User: What is the target, and where does the binder sit on it?

Model: It is rat extracellular superoxide dismutase [Cu-Zn]. The site is a helical stretch near its N-terminus, where hydrophobic side chains lie among charged ones, many of them acidic.

User: Here is the target sequence: SVTWTMSDTGESGVDLADRLDLVEKIGDTHSKDLEIWMELGKQREADAREMHAVCRVQPSAMLPPDQPQITGLVLFRQLGPSSRLEASFNLEGFPAEQNTSNHAIHVHEFGDLSQGCESTGPHYNPLGVPHPQHPGDFGNFVVRDGRLWKHRMGLATSLAGPHSILGRAVVVHAGEDDLGKGGNQASVQNGNAGRRLACCVVGTSNSEAWESQTKERKKRRRESECKTT

And here is the starting minibinder, 81 residues long: DRLIRGIEAFLRELERVEALPPAEREAREGQFPDFAERNGLPARRMRRILRKNRRRARRQGVSESRALLVYFRIVLRELRQ

Here is the predicted structure of the unmutated complex.
């Protein structure tokens, strides 16, 4: 049904809707200019100072020696302070009894390794949101024959600004992240991912390690494709 | 002018959001309809404008807040003429 009066809607409400139609028309008229300015802003962001970081993964100092001894590098690149983060995971030493397995990797609040990976605290949650929405909730990684080699793009974490992960810890877990679907409080806090097997503190770096791993990744891809002929 | 003040308030929020880290920016972008309404911009019409600009942002490979910044800066310029 239609029910309104001039006093209920007010003349300013009707006037504002008409003026928002004008706003939309202005935007439509300037569509080409909008695209040009957006592209220029994108190029300026891409030209911003590129940042790199490294995290040298080592087994937790508190880990019993009969547990997996995971080592390797997690490398980060950010093209500009507002750009989404890239990460390269190159780890080995996972259990190889099964051909494949899944392991969770998260950013934890403290780069404090004084008690192995246990002193790194909870998931880094600068936005006050539940798991798995923490910026550093990288989720599950497929491990094949004890090795993990993965490139992730579009990560929501950052090396810049007040919520930077520099100085925080990357932690590799024994189990799979249930992505908040486990039906208990721990699921929405940490994903029930199990024991902290290995970790590292995220530090600044130059571009050399990233470039080296990128070159090796491209070489292996080409060799794999040639092998199947 | 109520429209212009509302747009100016939204532009200030957009500038602040654009400066945030990516994850925080995305969380705040989800709140743009409520922010616009709190600043006197009718929600139905604003949602349409926001939707158009989200599509534009996706096509252009920029953030929603960046697309809206450019959009409302141009709109404000034209309204003041």
């Amino acid at each position: 049904s239609v029910t309104w009066t001039m006093s209920d809607t007010g003349e300013s409400g009707v006037d504002l809707a008409d003026r928002l139609d004008l706003v939309e028309k202005i935007g439509d008229t300037h569509s080409k200019d909008l695209e040009i300015w957006m592209e220029l802003g994108k190029q300026r962001e891409a030209d911003a100072r590129e940042m790199h970081a490294v995290c040298r993964v080592q087994p937790s100092a508190m880990l019993p020696p009969d547990q997996p001894q995971i080592t390797g590098l997690v490398l980060f690149r950010q093209l500009g302070p507002s750009s989404r983060l890239e990460a390269s995971f190159n780890l080995e030493g996972f259990p190889a009894e099964q051909n494949t397995s899944n392991h969770a990797i998260h950013v934890h609040e403290f780069g404090d390794l004084s008690q192995g990976c246990e002193s790194t605290g909870p998931h880094y949650n600068p936005l006050g949101v539940p798991h798995p929405q923490h910026p550093g909730d990288f989720g599950n990684f497929v491990v094949r024959d004890g090795r993990l080699w993965k490139h992730r793009m579009g990560l929501a974490t950052s090396l810049a600004g007040p919520h930077s992960i520099l100085g925080r810890a990357v932690v590799v877990h024994a189990g799979e992240d249930d992505l908040g679907k486990g039906g208990n409080q721990a699921s929405v806090q940490n994903g029930n991912a199990g024991r902290r097997l290995a970790c590292c503190v995220v530090g600044t770096s130059n571009s050399e390690a990233w470039e080296s791993q990128t070159k090796e990744r491209k070489k292996r891809r080409r060799e794999s494709e040639c092998k199947t002929t | 002018d109520r429209l212009i003040r509302g747009i100016e308030a939204f532009l200030r929020e957009l500038e602040r959001v654009e400066a945030l880290p990516p994850a925080e920016r995305e969380a705040r972008e989800g709140q743009f309809p409520d922010f616009a309404e709190r600043n006197g911009l009718p929600a139905r019409r604003m949602r349409r404008i926001l939707r158009k600009n989200r599509r534009r942002a996706r096509r252009q490979g920029v953030s929603e807040s960046r697309a809206l910044l450019v959009y409302f800066r141009i709109v404000l310029r034209e309204l003041r003429q």

How do they meet?

Model: Every structure and binding verdict here comes from computation, not from experiment. Binder helix 3 pairs R45, R48 and K52 with the target's acidic D21, E24 and D28. Helix 4 lays mostly hydrophobic side chains along target V23, I26, G27, H30, L34, W37 and M38. Each variant is compared with the template, the best design so far.

User: What does R28L+Q60M+R66M do?

Model: Predicted affinity rises, and this becomes the template. At the end of binder helix 3, M60 keeps glutamine's contact with target E35 and its backbone hydrogen bond to K42, though not its contact with M38. In helix 4, M66 grazes target E45, where arginine had no steady partner. Position 28 in helix 2 stays off the interface, and binder R59 gains a salt bridge to target E35. Methionine may suit this partly nonpolar end of the site, but the three swaps share the credit.

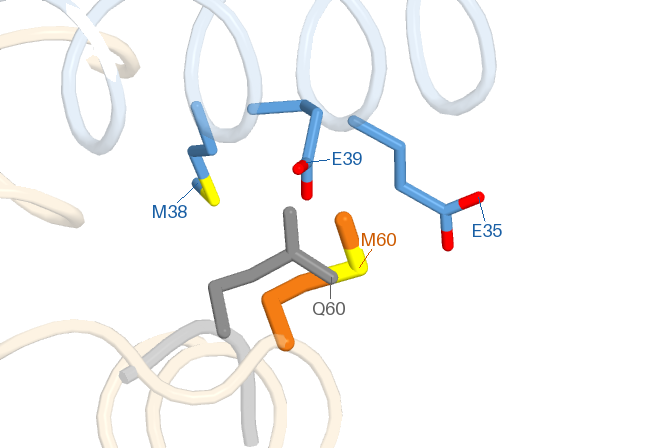
Q60M near target E35, M38 and E39, with the old side chain gray, the new one orange and target residues blue. Throughout, dashed lines are the polar contacts of just the one model drawn; some don't hold up in repeat predictions, and the text doesn't count them.

User: How about M60H+I74W?

Model: It ranks worse, so the template stays. Binder H60 adds hydrogen bonds to target E35 and E39. In helix 4, W74 keeps isoleucine's contacts with target H30, D33 and L34 and also reaches W37. However, binder R56 and V70 both lose touch with target L34. The larger ring may disturb neighboring packing, though either swap could be responsible.

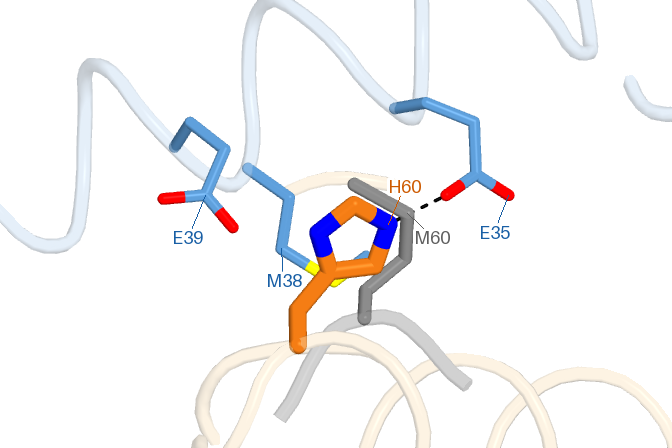
M60H beside target E35, M38 and E39.

User: What happens with R25Y+I49K?

Model: Predicted affinity falls sharply, and both swaps are dropped. In the template, R25 in helix 2 only brushes target E45, while I49 in helix 3 rests against target E24. The variant has no reliable placement, so its contacts cannot be read. A charge at 49 may be costly if that position is partly buried, but that is an inference.

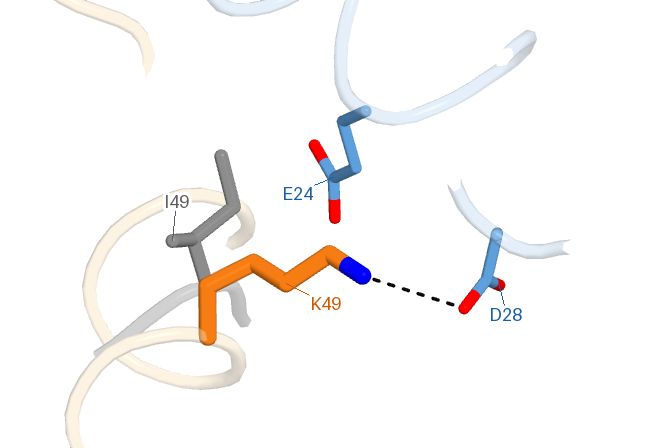
I49K near target E24 and D28, with the old binder overlaid on the new pose.

User: And R45H+R47E?

Model: The ranking is about the same, and the template is kept. Both positions lie in binder helix 3. H45 still touches target A17 and L20 but lacks arginine's salt bridge to D21, while position 47 has no steady partner either way. That bridge appears dispensable, although new contacts elsewhere may compensate.

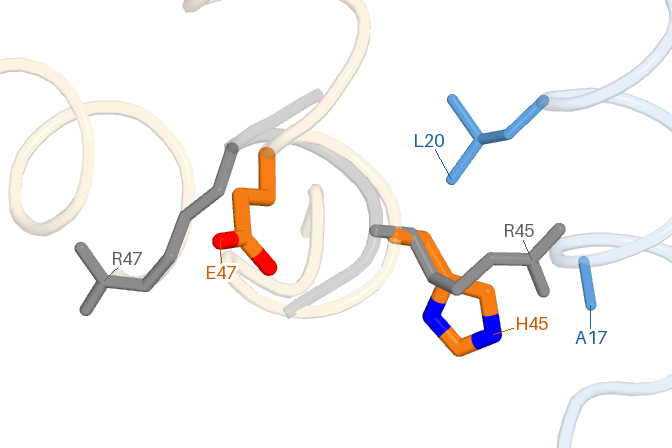
R45H+R47E with target A17 and L20, the old binder overlaid on the new pose.

User: What about R45H+M60Q?

Model: This pair is predicted to impair binding and is set aside. H45 again gives up the bridge to target D21. Binder Q60 adds a hydrogen bond to the backbone of target E35, but binder R59 loses its salt bridge to that residue. Since R45H is tolerated alongside R47E, suspicion falls on removing M60.

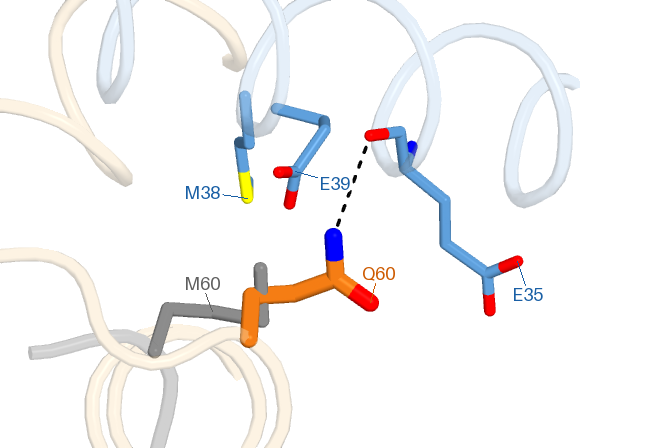
M60Q beside target E35, M38 and E39.

User: How does R2A+E78Y fare?

Model: Predicted affinity is essentially unchanged, so neither swap is adopted. In binder helix 1, A2 loses arginine's faint contacts with target S12, G13 and L16. In helix 4, Y78 lies against target I26 and H30 just as glutamate does, so the ring finds no new partner.

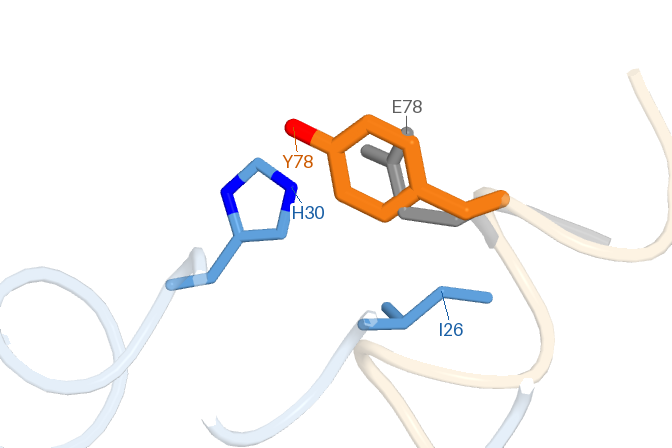
E78Y by target I26 and H30, with the old binder overlaid on the new pose.

User: What comes of E18H+Y71F?

Model: It is predicted to improve binding and becomes the template. In binder helix 1, E18 sat near the like-charged target E45, whereas H18 hydrogen-bonds to it. In helix 4, F71 loses tyrosine's hydrogen bond to the backbone of target V23 and packs against that residue instead, keeping G27 and L34. Relieved repulsion and a better hydrophobic match are both plausible, and this variant cannot separate them.

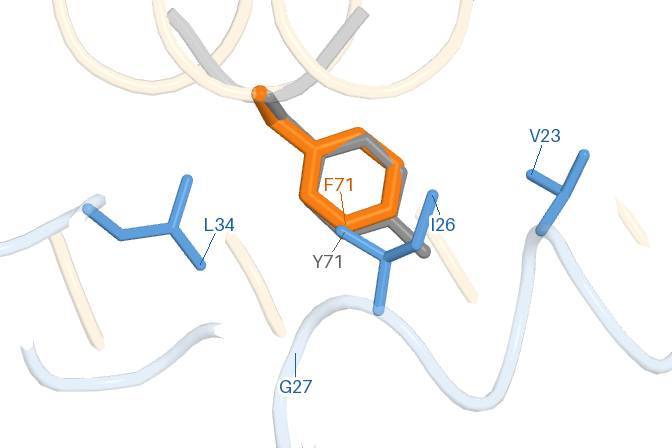
Y71F among target V23, I26, G27 and L34, with the old binder overlaid on the new pose.

User: And I4Y+R48K?

Model: It ranks about level with the template, which stays. In binder helix 3, K48 preserves arginine's packing and salt bridge with target E24, suggesting that either positive side chain serves. Position 4 in helix 1 has no steady contact before or after, although the pose shifts.

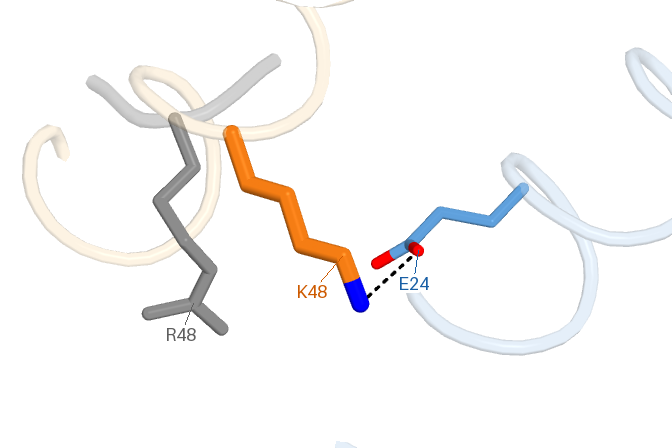
R48K next to target E24.

User: What does R45I+A67W do?

Model: It ranks far worse and is discarded. In the template, R45 touches target L20 and pairs with D21, while the small A67 in helix 4 sits against target M38. No dependable pose emerges for the variant. Tryptophan may not fit at 67, but β-branched isoleucine could also be unwelcome at 45.

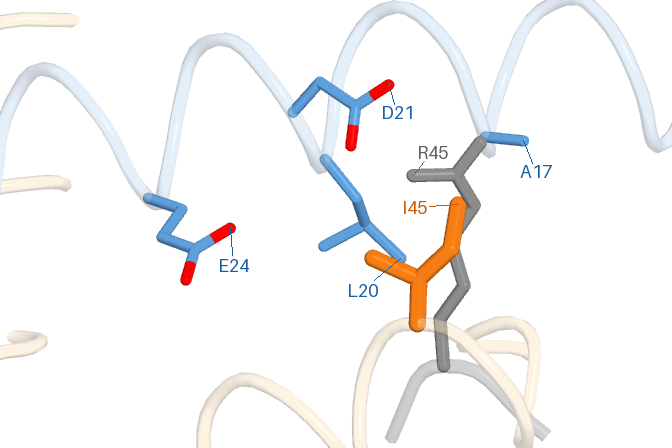
R45I near target A17, L20, D21 and E24.

User: How about I4E+R45L?

Model: Predicted affinity rises slightly, making this the template. Binder L45 trades the bridge to target D21 for nonpolar contact with L16 and A17, while retaining L20. Position 4 still has no steady partner. Leucine plausibly suits this hydrophobic patch, but the pose shifts and the small gain belongs to the pair.

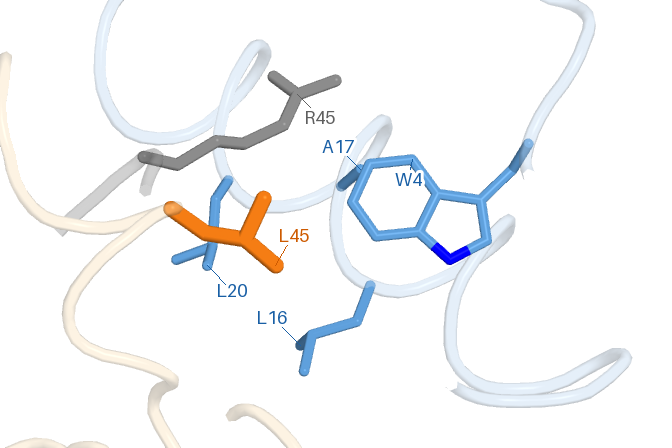
R45L with target W4, L16, A17 and L20, the old binder overlaid on the new pose.

User: What happens with L45H+R47E+I74V?

Model: Predicted binding hardly moves, and the template stands. Of leucine's partners, binder H45 keeps only target A17, and E47 remains off the interface. Binder V74 holds target H30 and L34 but no longer reaches D33. These losses seem tolerable, perhaps offset by binder R2 engaging target E11 and binder L3 regaining target L16.

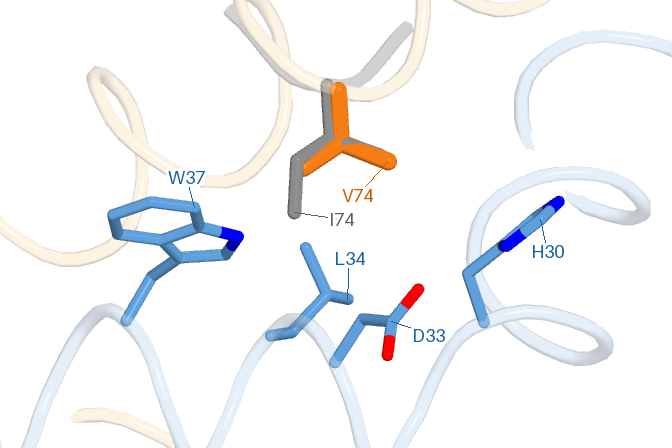
I74V beside target H30, D33, L34 and W37.

User: And N39H+M66R?

Model: Predicted affinity falls, so neither swap is kept. Position 39 in binder helix 2 has no steady contact in either form. In this template, M66 lies against target G41, K42 and E45. R66 instead hydrogen-bonds to target Q43 and pairs with D47, in a different pose. Those polar contacts may be a poor exchange for methionine's packing.

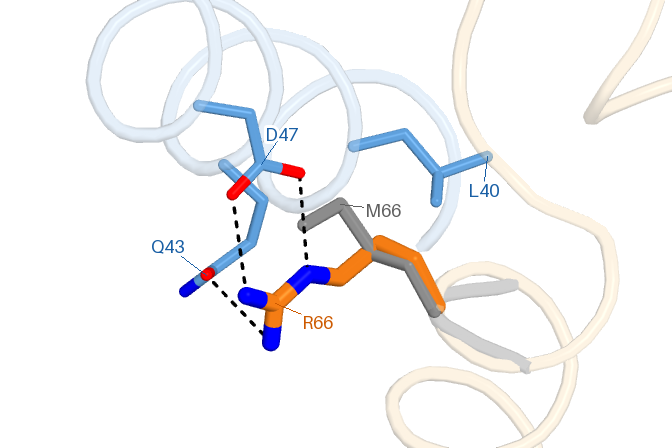
M66R near target L40, Q43 and D47, with the old binder overlaid on the new pose.

User: What about I49Y+V75Y?

Model: It is predicted to impair binding severely, and the template remains. Binder I49 normally meets target V23 and E24, while V75 in helix 4 meets target V23 and I26. The variant cannot be placed with confidence. Both original side chains are compact and converge on V23, so tyrosines may overcrowd that spot.

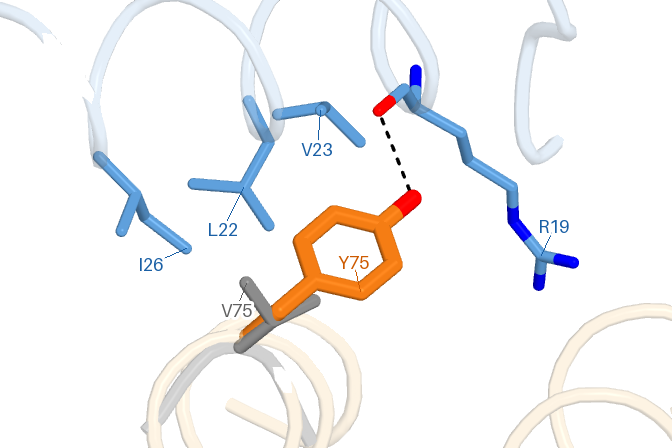
V75Y near target R19, L22, V23 and I26, with the old binder overlaid on the new pose.

User: How does L45R+V70T fare?

Model: It ranks worse and is not carried forward. Binder R45 recovers the bridge to target D21 and hydrogen-bonds to the backbone of A17, but leaves L16. In helix 4, T70 keeps target L34 and M38 but loses W37. A hydroxyl probably suits that nonpolar patch less than valine's methyl, though removing L45 may also contribute.

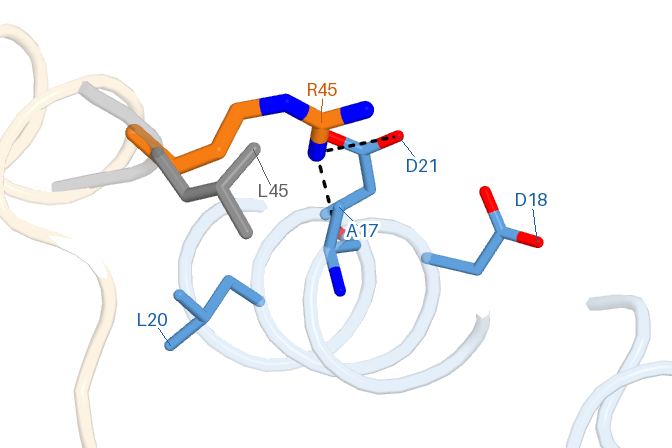
L45R by target A17, D18, L20 and D21, with the old binder overlaid on the new pose.

User: Which design is best overall?

Model: The one carrying I4E+E18H+R28L+R45L+Q60M+R66M+Y71F. It ranks far better than the start, and its predicted interface is moderately confident.

Its sequence is: DRLERGIEAFLRELERVHALPPAEREALEGQFPDFAERNGLPARLMRRILRKNRRRARRMGVSESMALLVFFRIVLRELRQ

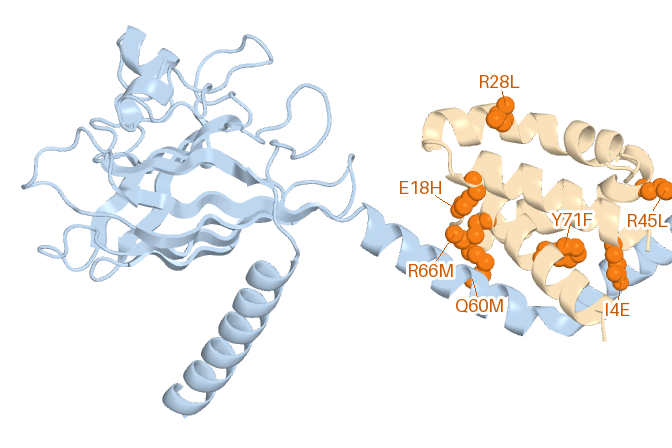
The final complex, with the target pale blue, the binder pale orange and side chains that differ from the start as orange spheres.

User: So what does this target want from a binder?

Model: The predictions favor a hydrophobic face on binder helix 4, with A67, V70, F71, I74, V75 and L79 covering the target from V23 to M38, supported by I49 in helix 3. Around it, they favor positive side chains facing acids: binder R48 and K52 at target E24 and D28, R59 at E35, and R77 at D33. The best-ranked design also has methionines at 60 and 66, histidine at 18 opposite target E45, and leucine at 45 against target L16, A17 and L20. Histidine at 45, lysine at 48, valine at 74 and tyrosine at 78 appear tolerated.

The predictions disfavor variants with bulky aromatics at binder 49, 67, 74 or 75, lysine at 49, or more polar residues at 60, 66 or 70. Those swaps all come paired with others, so each warning is an inference. Overall, preserving snug nonpolar packing is expected to serve better than adding hydrogen bonds or salt bridges at its expense.